The surface this nanobody covers on UPF0473 protein CPR_1590, from Clostridium perfringens, spans several strands, an acidic loop and one face of a helix. Hydrophobic side chains gather between the strands and the helix, with charged residues around them.

Target sequence: MEEKQIMAFRDEEGNKVEFEVVAKIYLGEKNKKEYIVLSPVEGNGDEADDFVFRVDKVNDSVEYNLVEDDEEFRLVKKEYKKLLY

Starting nanobody: EVQLVESGGGLVQAGGSLRLSCAASGFSIDDDANYWYRQAPGKQRVVVASISAFGRIRYSNSVKGRFTISRDNAKNTVYLQMNSLKPEDTAVYYCARTRAGSPSGEFHWGQGTQVTVSS

Folding the sequences together gives this model.
């Protein structure tokens, strides 16, 4: 069993927020788009608590952009299901 | 329009078991987040179990080890297996769903099913 990967971010107030990496997903044939699926480490399940971020590489840095578009979210979920089989 | 109908509630003696079902209709909602909440008399509605859109399962500490959430996507139905029931578990149990990909998405609720655990 692999150890769980944890990523940390800071919110607008500077508070540390930790997430477990649930999956890394790649879409497309050329110029593949990279996504990560994150779930908060601390949570009680009373909200939707899985987030999908697109990983964008810009000038040697990495940006994590929340996927809010329903169709883009669905495509990542569909690809994730393929990894389960 | 999404409809959620809970069933399986009833009166059971402490230490007993019940299985709740939540049948969904109106849409084929595969990858939604699914929840069981309960509301005891005079108390606020609180979550007891959930399955996230990517399959992450969580339980409240008060039910962990005794309750099991599951779902059958082909039947569009979510279950809550409740074992080792205690009088403190007496409540109206609600199933709920929210659409995946919407961080502040609207919750859809069932009408609830009463569970009463006698000592």
């Amino acid at each position: 069993m692999e150890e769980k990967q944890i990523m940390a971010f800071r919110d607008e107030e500077g508070n540390k927020v930790e997430f477990e990496v649930v999956a890394k997903i790649y879409l497309g044939e050329k110029n593949k788009k990279e996504y990560i699926v994150l779930s908060p480490v601390e949570g009680n399940g009373d909200e939707a608590d899985d987030f999908v971020f697109r990983v964008d590489k810009v000038n040697d840095s990495v940006e994590y952009n929340l996927v809010e578009d329903d169709e883009e979210f669905r495509l990542v979920k569909k690809e994730y299901k393929k990894l389960l089989y | 329009e999404v409809q959620l109908v809970e069933s399986g509630g009833g009166l059971v003696q402490a230490g007993g078991s019940l299985r709740l079902s939540c049948a969904a209709s109106g849409f084929s909602i595969d990858d939604d987040a699914n929840y069981w909440y309960r509301q005891a008399p005079g108390k606020q509605r609180v979550v007891v179990a959930s399955i996230s859109a990517f399959g992450r399962i969580r339980y409240s500490n008060s039910v962990k080890g005794r309750f099991t959430i599951s779902r059958d996507n082909a039947k569009n139905t979510v279950y809550l297996q409740m074992n080792s029931l205690k009088p403190e578990d007496t409540a109206v149990y609600y199933c709920a769903r929210t659409r995946a990909g919407s961080p502040s998405g609207e919750f859809h609720w069932g009408q609830g099913t009463q569970v009463t655990v006698s000592s």

Every contact and binding outcome here is computed from predicted structures, and none is measured. Numbering runs sequentially along each chain, without an antibody scheme. Each trial edits the parent, meaning the best design so far.

At the start, binder F54 in CDR2 lies against target V37, D50, V52, F73, K77 and Y80. Binder D31, R56 and R99 form salt bridges with target K81, E20 and D70, respectively.

What do S50N and R58D do in CDR2?

Prediction: The design ranks about level with the parent. Binder S50 only grazes target G45, whereas N50 hydrogen-bonds to the backbone of target A48. Binder D58 rests on target G43 but lacks the arginine's hydrogen bonds to the P40 and G43 backbone, and binder R56 loses its salt bridge to target E20. These changes may offset one another.

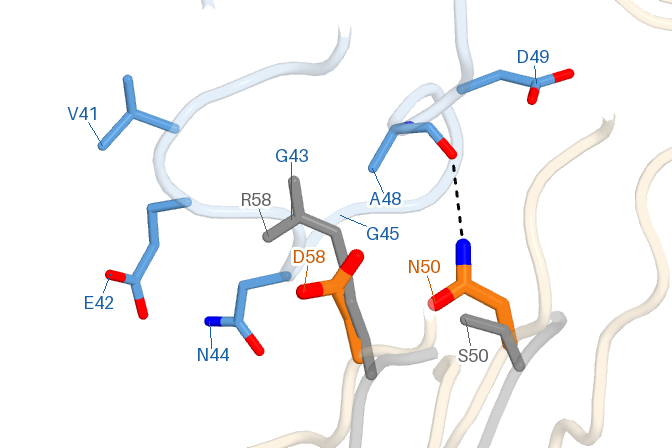
R58D and S50N near target G43 and A48, with old side chains gray, new ones orange and target residues blue. Dashes in these pictures mark polar contacts in a single prediction; the text counts only contacts that most of the models share.

How does the binder fare with F54S in CDR2 and G101M in CDR3?

Prediction: It is a far poorer predicted binder. Serine removes the ring that lies among target V37, V52, F73 and Y80, and the new complex is too uncertain for contacts to be assigned. Losing that close fit is a likely cause, although this trial does not separate the edits.

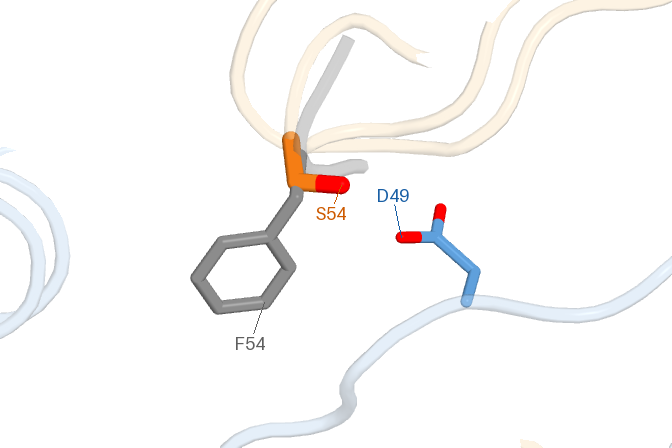
F54S near target D49, with the old binder laid onto the new pose.

What follows from D31Y in CDR1 and S50L in CDR2?

Prediction: Computed binding is essentially unchanged. Binder Y31 trades the salt bridge to target K81 for packing on K77 and K81 and a backbone hydrogen bond to K77. Binder L50 reaches target E47. A ring lying along the lysines' hydrocarbon stems may compensate for the lost charge pair.

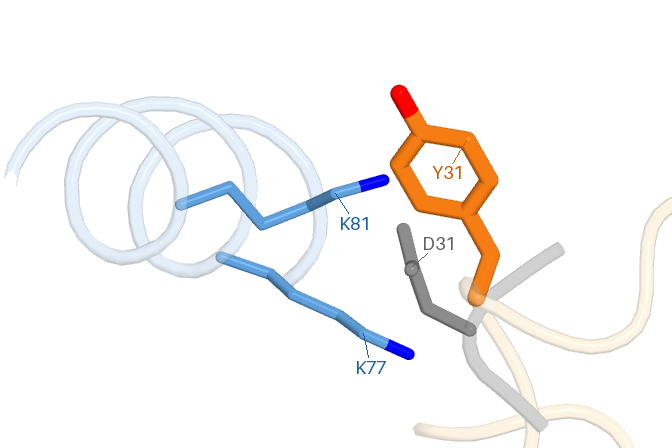
D31Y beside target K77 and K81.

What happens with A53E in CDR2 and P103M in CDR3?

Prediction: The calculation has no clear preference. Binder A53 makes a backbone hydrogen bond to target K77, while E53 bonds to the backbone of target D50 and packs against D49 and F73. Its negative charge sits near both aspartates, which may cancel the benefit. Binder position 103 has no lasting contact before or after.

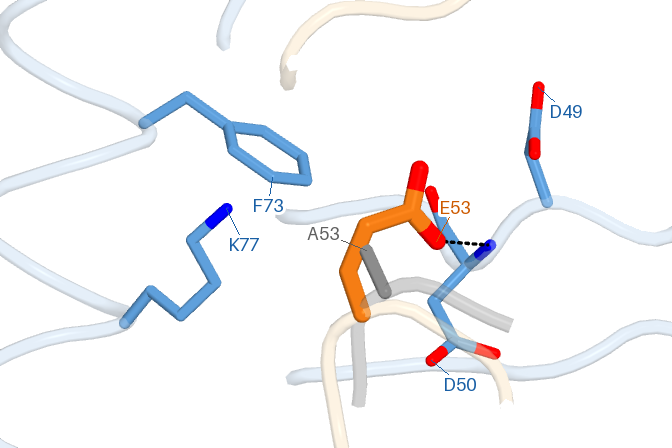
A53E among target D49, D50, F73 and K77.

How do the CDR3 edits T98F and G101V compare with the parent?

Prediction: They rank about the same. Binder G101 only skims the target, whereas V101 packs against target F51 and L66. Binder F98 just brushes target D49, and binder A53 loses its hydrogen bond to target K77. The added hydrophobic contact brings no net gain.

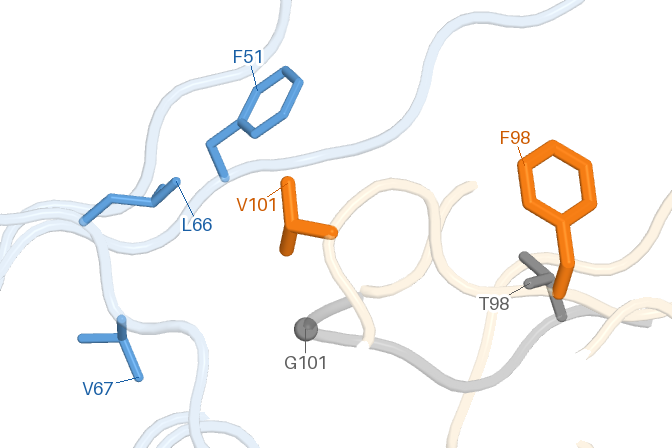
G101V and T98F with target F51, L66 and V67, the old binder laid onto the new pose.

What if CDR3 carries A100Y and G101M?

Prediction: Modelled binding holds steady. Binder A100 touches only target F73; Y100 adds F51, V52 and V67 and hydrogen-bonds to the V52 and V67 backbone. Binder M101 lies against target F51 and L66. However, the pose shifts and binder F54 loses its backbone hydrogen bond to target D50, so accommodating the extra bulk may have a cost.

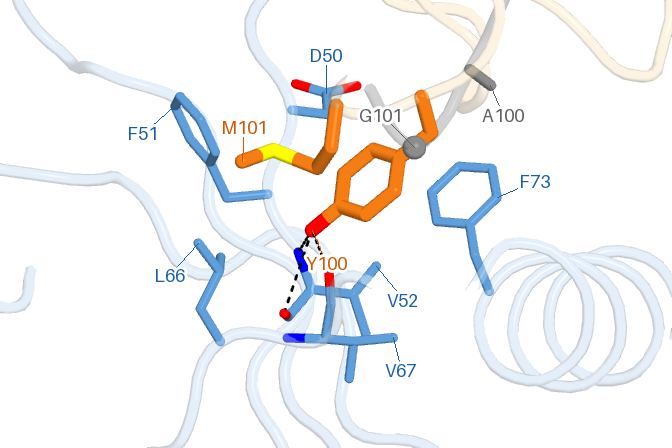
A100Y and G101M with target F51, V52, L66, V67 and F73.

Where do Y35H in CDR1 and R58M in CDR2 leave the design?

Prediction: It stays roughly even with the parent. Binder H35 packs against target E47, where the tyrosine only grazes that loop, and binder Y37 gains a hydrogen bond to the same glutamate. Binder M58 exchanges the arginine's hydrogen bonds for packing on target G43 and A48. The loop seems to accept either arrangement.

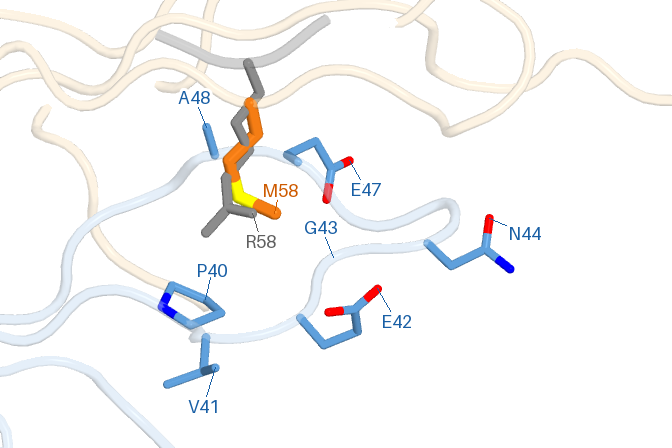
R58M beside target P40, G43, E47 and A48.

What is the effect of F54Y in CDR2 with A100L in CDR3?

Prediction: The pair is predicted to weaken binding, and no reliable placement of the binder emerges. In the parent, both residues touch target F73. A hydroxyl may suit that hydrophobic setting poorly, or leucine may sit awkwardly there; either edit could be responsible.

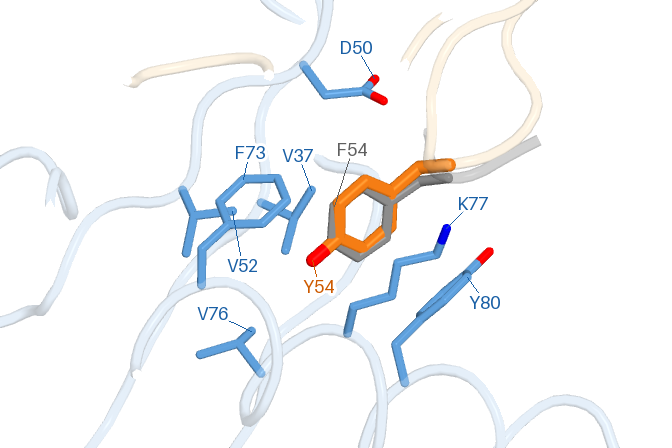
F54Y among target V37, V52, F73 and Y80.

What does F54I do alone?

Prediction: Predicted binding is weaker, and the pose is again uncertain. Isoleucine is hydrophobic but shorter and branched near the backbone. The patch around target V37, V52, F73 and Y80 therefore appears to favor the flat, wholly nonpolar ring of phenylalanine.

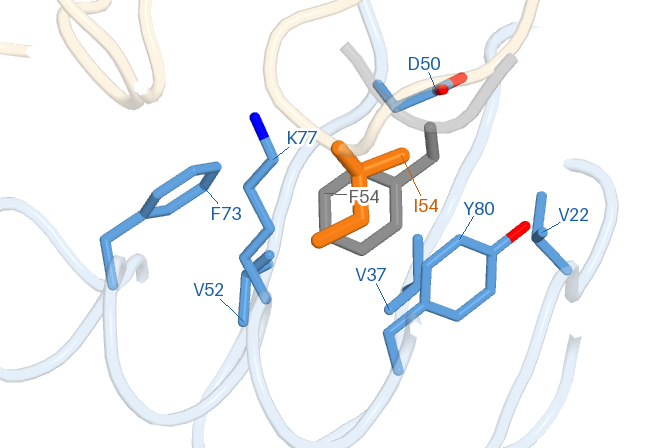
F54I with target V37, D50, V52, F73 and Y80.

What comes of A100S and G101Y in CDR3?

Prediction: The ranking hardly moves. Binder S100 gives up the alanine's contact with target F73 and only brushes D49, while binder Y101 lies against target E47, D49 and F51. The pose shifts: binder D31 gains salt bridges to target R74 and K77, but binder A53, F54 and R58 lose hydrogen bonds, perhaps an even exchange.

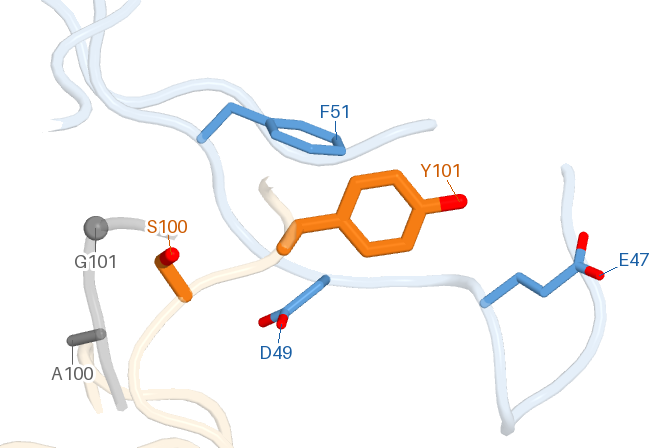
G101Y and A100S with target E47, D49 and F51, the old binder laid onto the new pose.

How do G101R and S102A in CDR3 affect the ranking?

Prediction: The design ranks slightly better and becomes the parent. Where glycine hardly makes contact, binder R101 packs along target E68, D70 and F73 and forms a salt bridge with D70. A long, positive side chain plausibly suits this acidic edge, though nearby target R74 may repel it. Binder A102, like the serine, has no stable contact, but neither edit is tested alone.

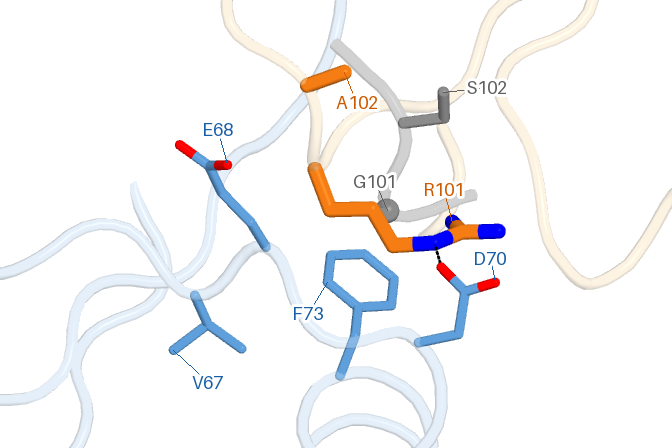
G101R and S102A near target V67, E68, D70 and F73.

What about D31W in CDR1 with A100K in CDR3?

Prediction: Predicted binding stays much as it is. Binder W31 rests against target R74 and K77, replacing the salt bridge that D31 makes to R74 in this parent. Binder K100 still touches target D49 but loses the alanine's backbone hydrogen bond to it and the contact with F73. Despite the opposite charges, the lysine forms no salt bridge, which may be why nothing is gained.

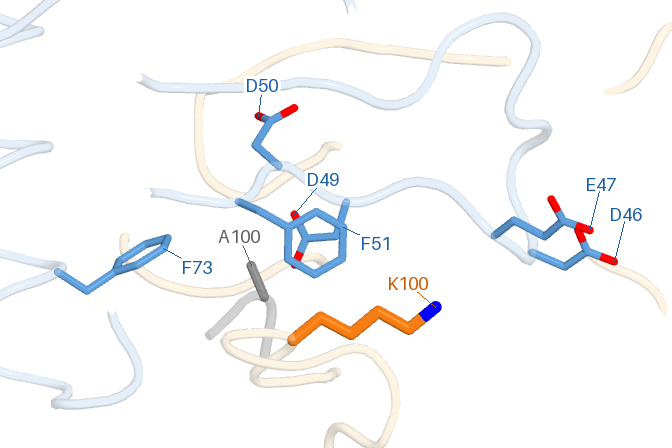
A100K near target E47, D49, D50 and F73.

What does the single CDR3 edit S104G do?

Prediction: It is slightly favored by the calculation and is carried forward. Neither serine nor glycine holds a contact with the target here. Elsewhere, binder F54 picks up target V76, while binder A33, R56 and R58 lose contacts. These changes do not clearly explain the result; glycine may let the loop bend more easily.

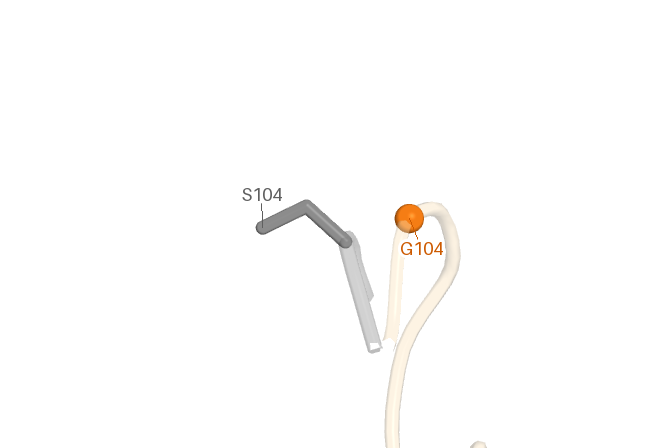
S104G, with no target residue near enough to be drawn.

How does A53L in CDR2 compare?

Prediction: It ranks alongside the parent. Binder L53 keeps the alanine's contact with target F73 and its backbone hydrogen bond to K77, and adds one to D50. Binder Y35 and Y37 gain hydrogen bonds to the acidic loop, but binder R56 and R99 lose salt bridges to target D50 and D70, possibly cancelling the gain.

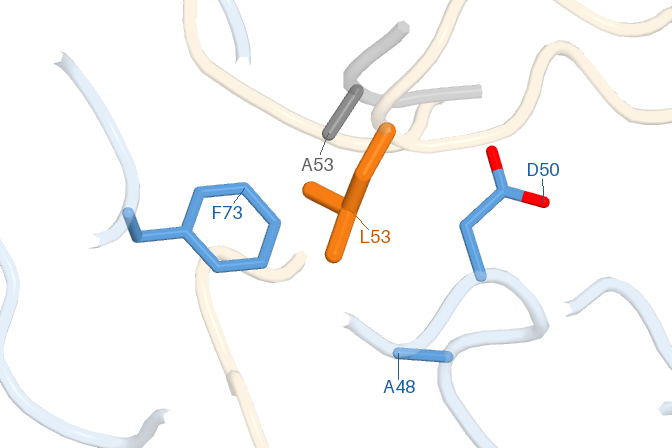
A53L beside target A48, D50 and F73.

What results from D31L in CDR1 and R99K in CDR3?

Prediction: The pair is neither favored nor disfavored. Binder L31 swaps the salt bridge with target R74 for packing against D70, F73 and R74. Binder K99 loses the arginine's salt bridge to target D70 and only grazes D49. These charge pairs seem replaceable, at least when new packing accompanies their loss.

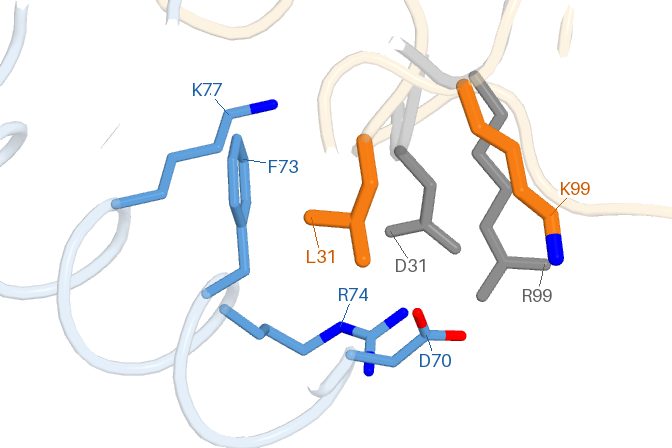
D31L and R99K with target D70, F73, R74 and K77.

Where does a CDR3 with A102Y and P103F rank?

Prediction: It is about as good a predicted binder as the parent. Binder Y102 touches target E68, as the alanine now does. Binder P103 meets only target F51, whereas F103 also reaches F19, F53 and L66. Binder F54 and A100 lose contact with target V76 and D49, respectively, but it is unclear why the broader aromatic packing earns nothing.

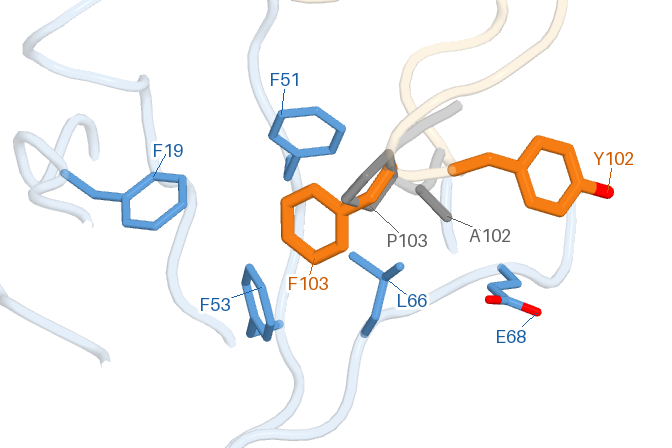
P103F and A102Y with target F19, F51, F53, L66 and E68.

What happens with D30T in CDR1?

Prediction: Computed binding shows little change. In the parent, binder D30 forms salt bridges with target K77 and K81 and a backbone hydrogen bond to K77; T30 has no lasting contact. Neighbouring binder D31 gains a salt bridge to target K77, so one aspartate may cover for the other.

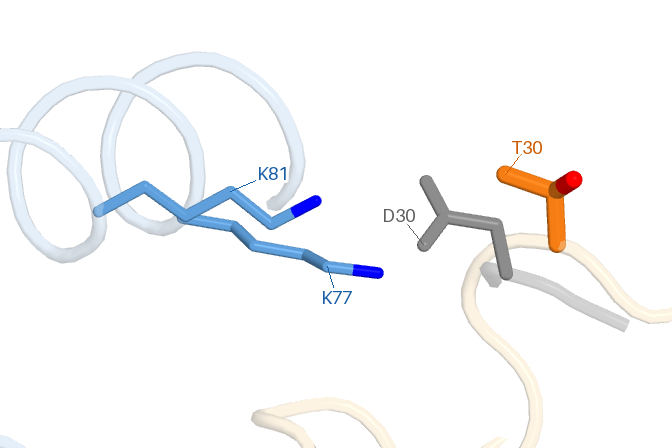
D30T near target K77 and K81.

How does the design fare with S28T and D32W in CDR1?

Prediction: Predicted binding is stronger, and both edits are kept. Neither original residue holds a target contact, nor does binder T28, and binder W32 only brushes target D70. Nearby, binder D31 gains packing against target R74, and binder A33 and Y35 engage target D49, while binder R99 and A100 lose contacts. The benefit may come indirectly from a reshaped CDR1, and it cannot be assigned to either edit.

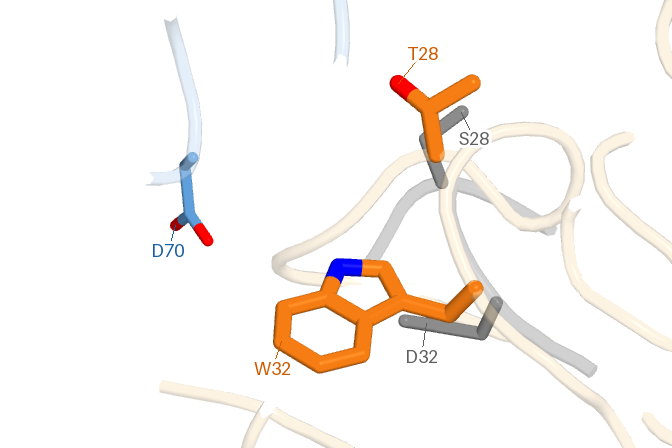
D32W and S28T with target D70.

The best design carries S28T, D32W, G101R, S102A and S104G. It ranks far better than the start, and its interface is predicted with moderate confidence.

Final nanobody: EVQLVESGGGLVQAGGSLRLSCAASGFTIDDWANYWYRQAPGKQRVVVASISAFGRIRYSNSVKGRFTISRDNAKNTVYLQMNSLKPEDTAVYYCARTRARAPGGEFHWGQGTQVTVSS

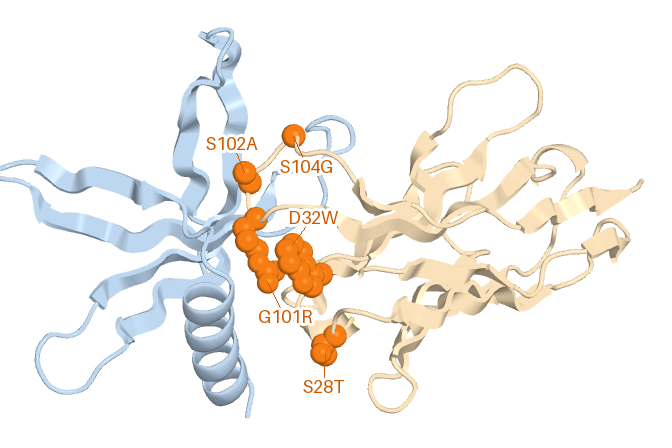
The whole final complex, with the target pale blue, the binder pale orange and side chains that differ from the start as orange spheres.

Against this target, the predictions favor above all a phenylalanine at binder position 54, seated among target V37, V52, F73, K77 and Y80. Every design with serine, tyrosine or isoleucine there ranks worse, though only isoleucine is tested alone. Beside it, binder S52 and the A53 backbone supply hydrogen bonds, and binder Y35 bonds to the backbone of the acidic loop.

Around that centre, the favored design matches charges: binder R56 meets target E20 and D50, binder R101 meets target D70, and binder D30 and D31 face the helix's R74, K77 and K81. Either of those binder aspartates can be replaced at little predicted cost. The calculation also favors glycine at binder position 104 and T28 together with W32, possibly through loop shape. The predictions argue against replacing F54, and against counting on hydrophobic bulk in CDR3, which repeatedly adds contact with target F51 and L66 without improving the ranking.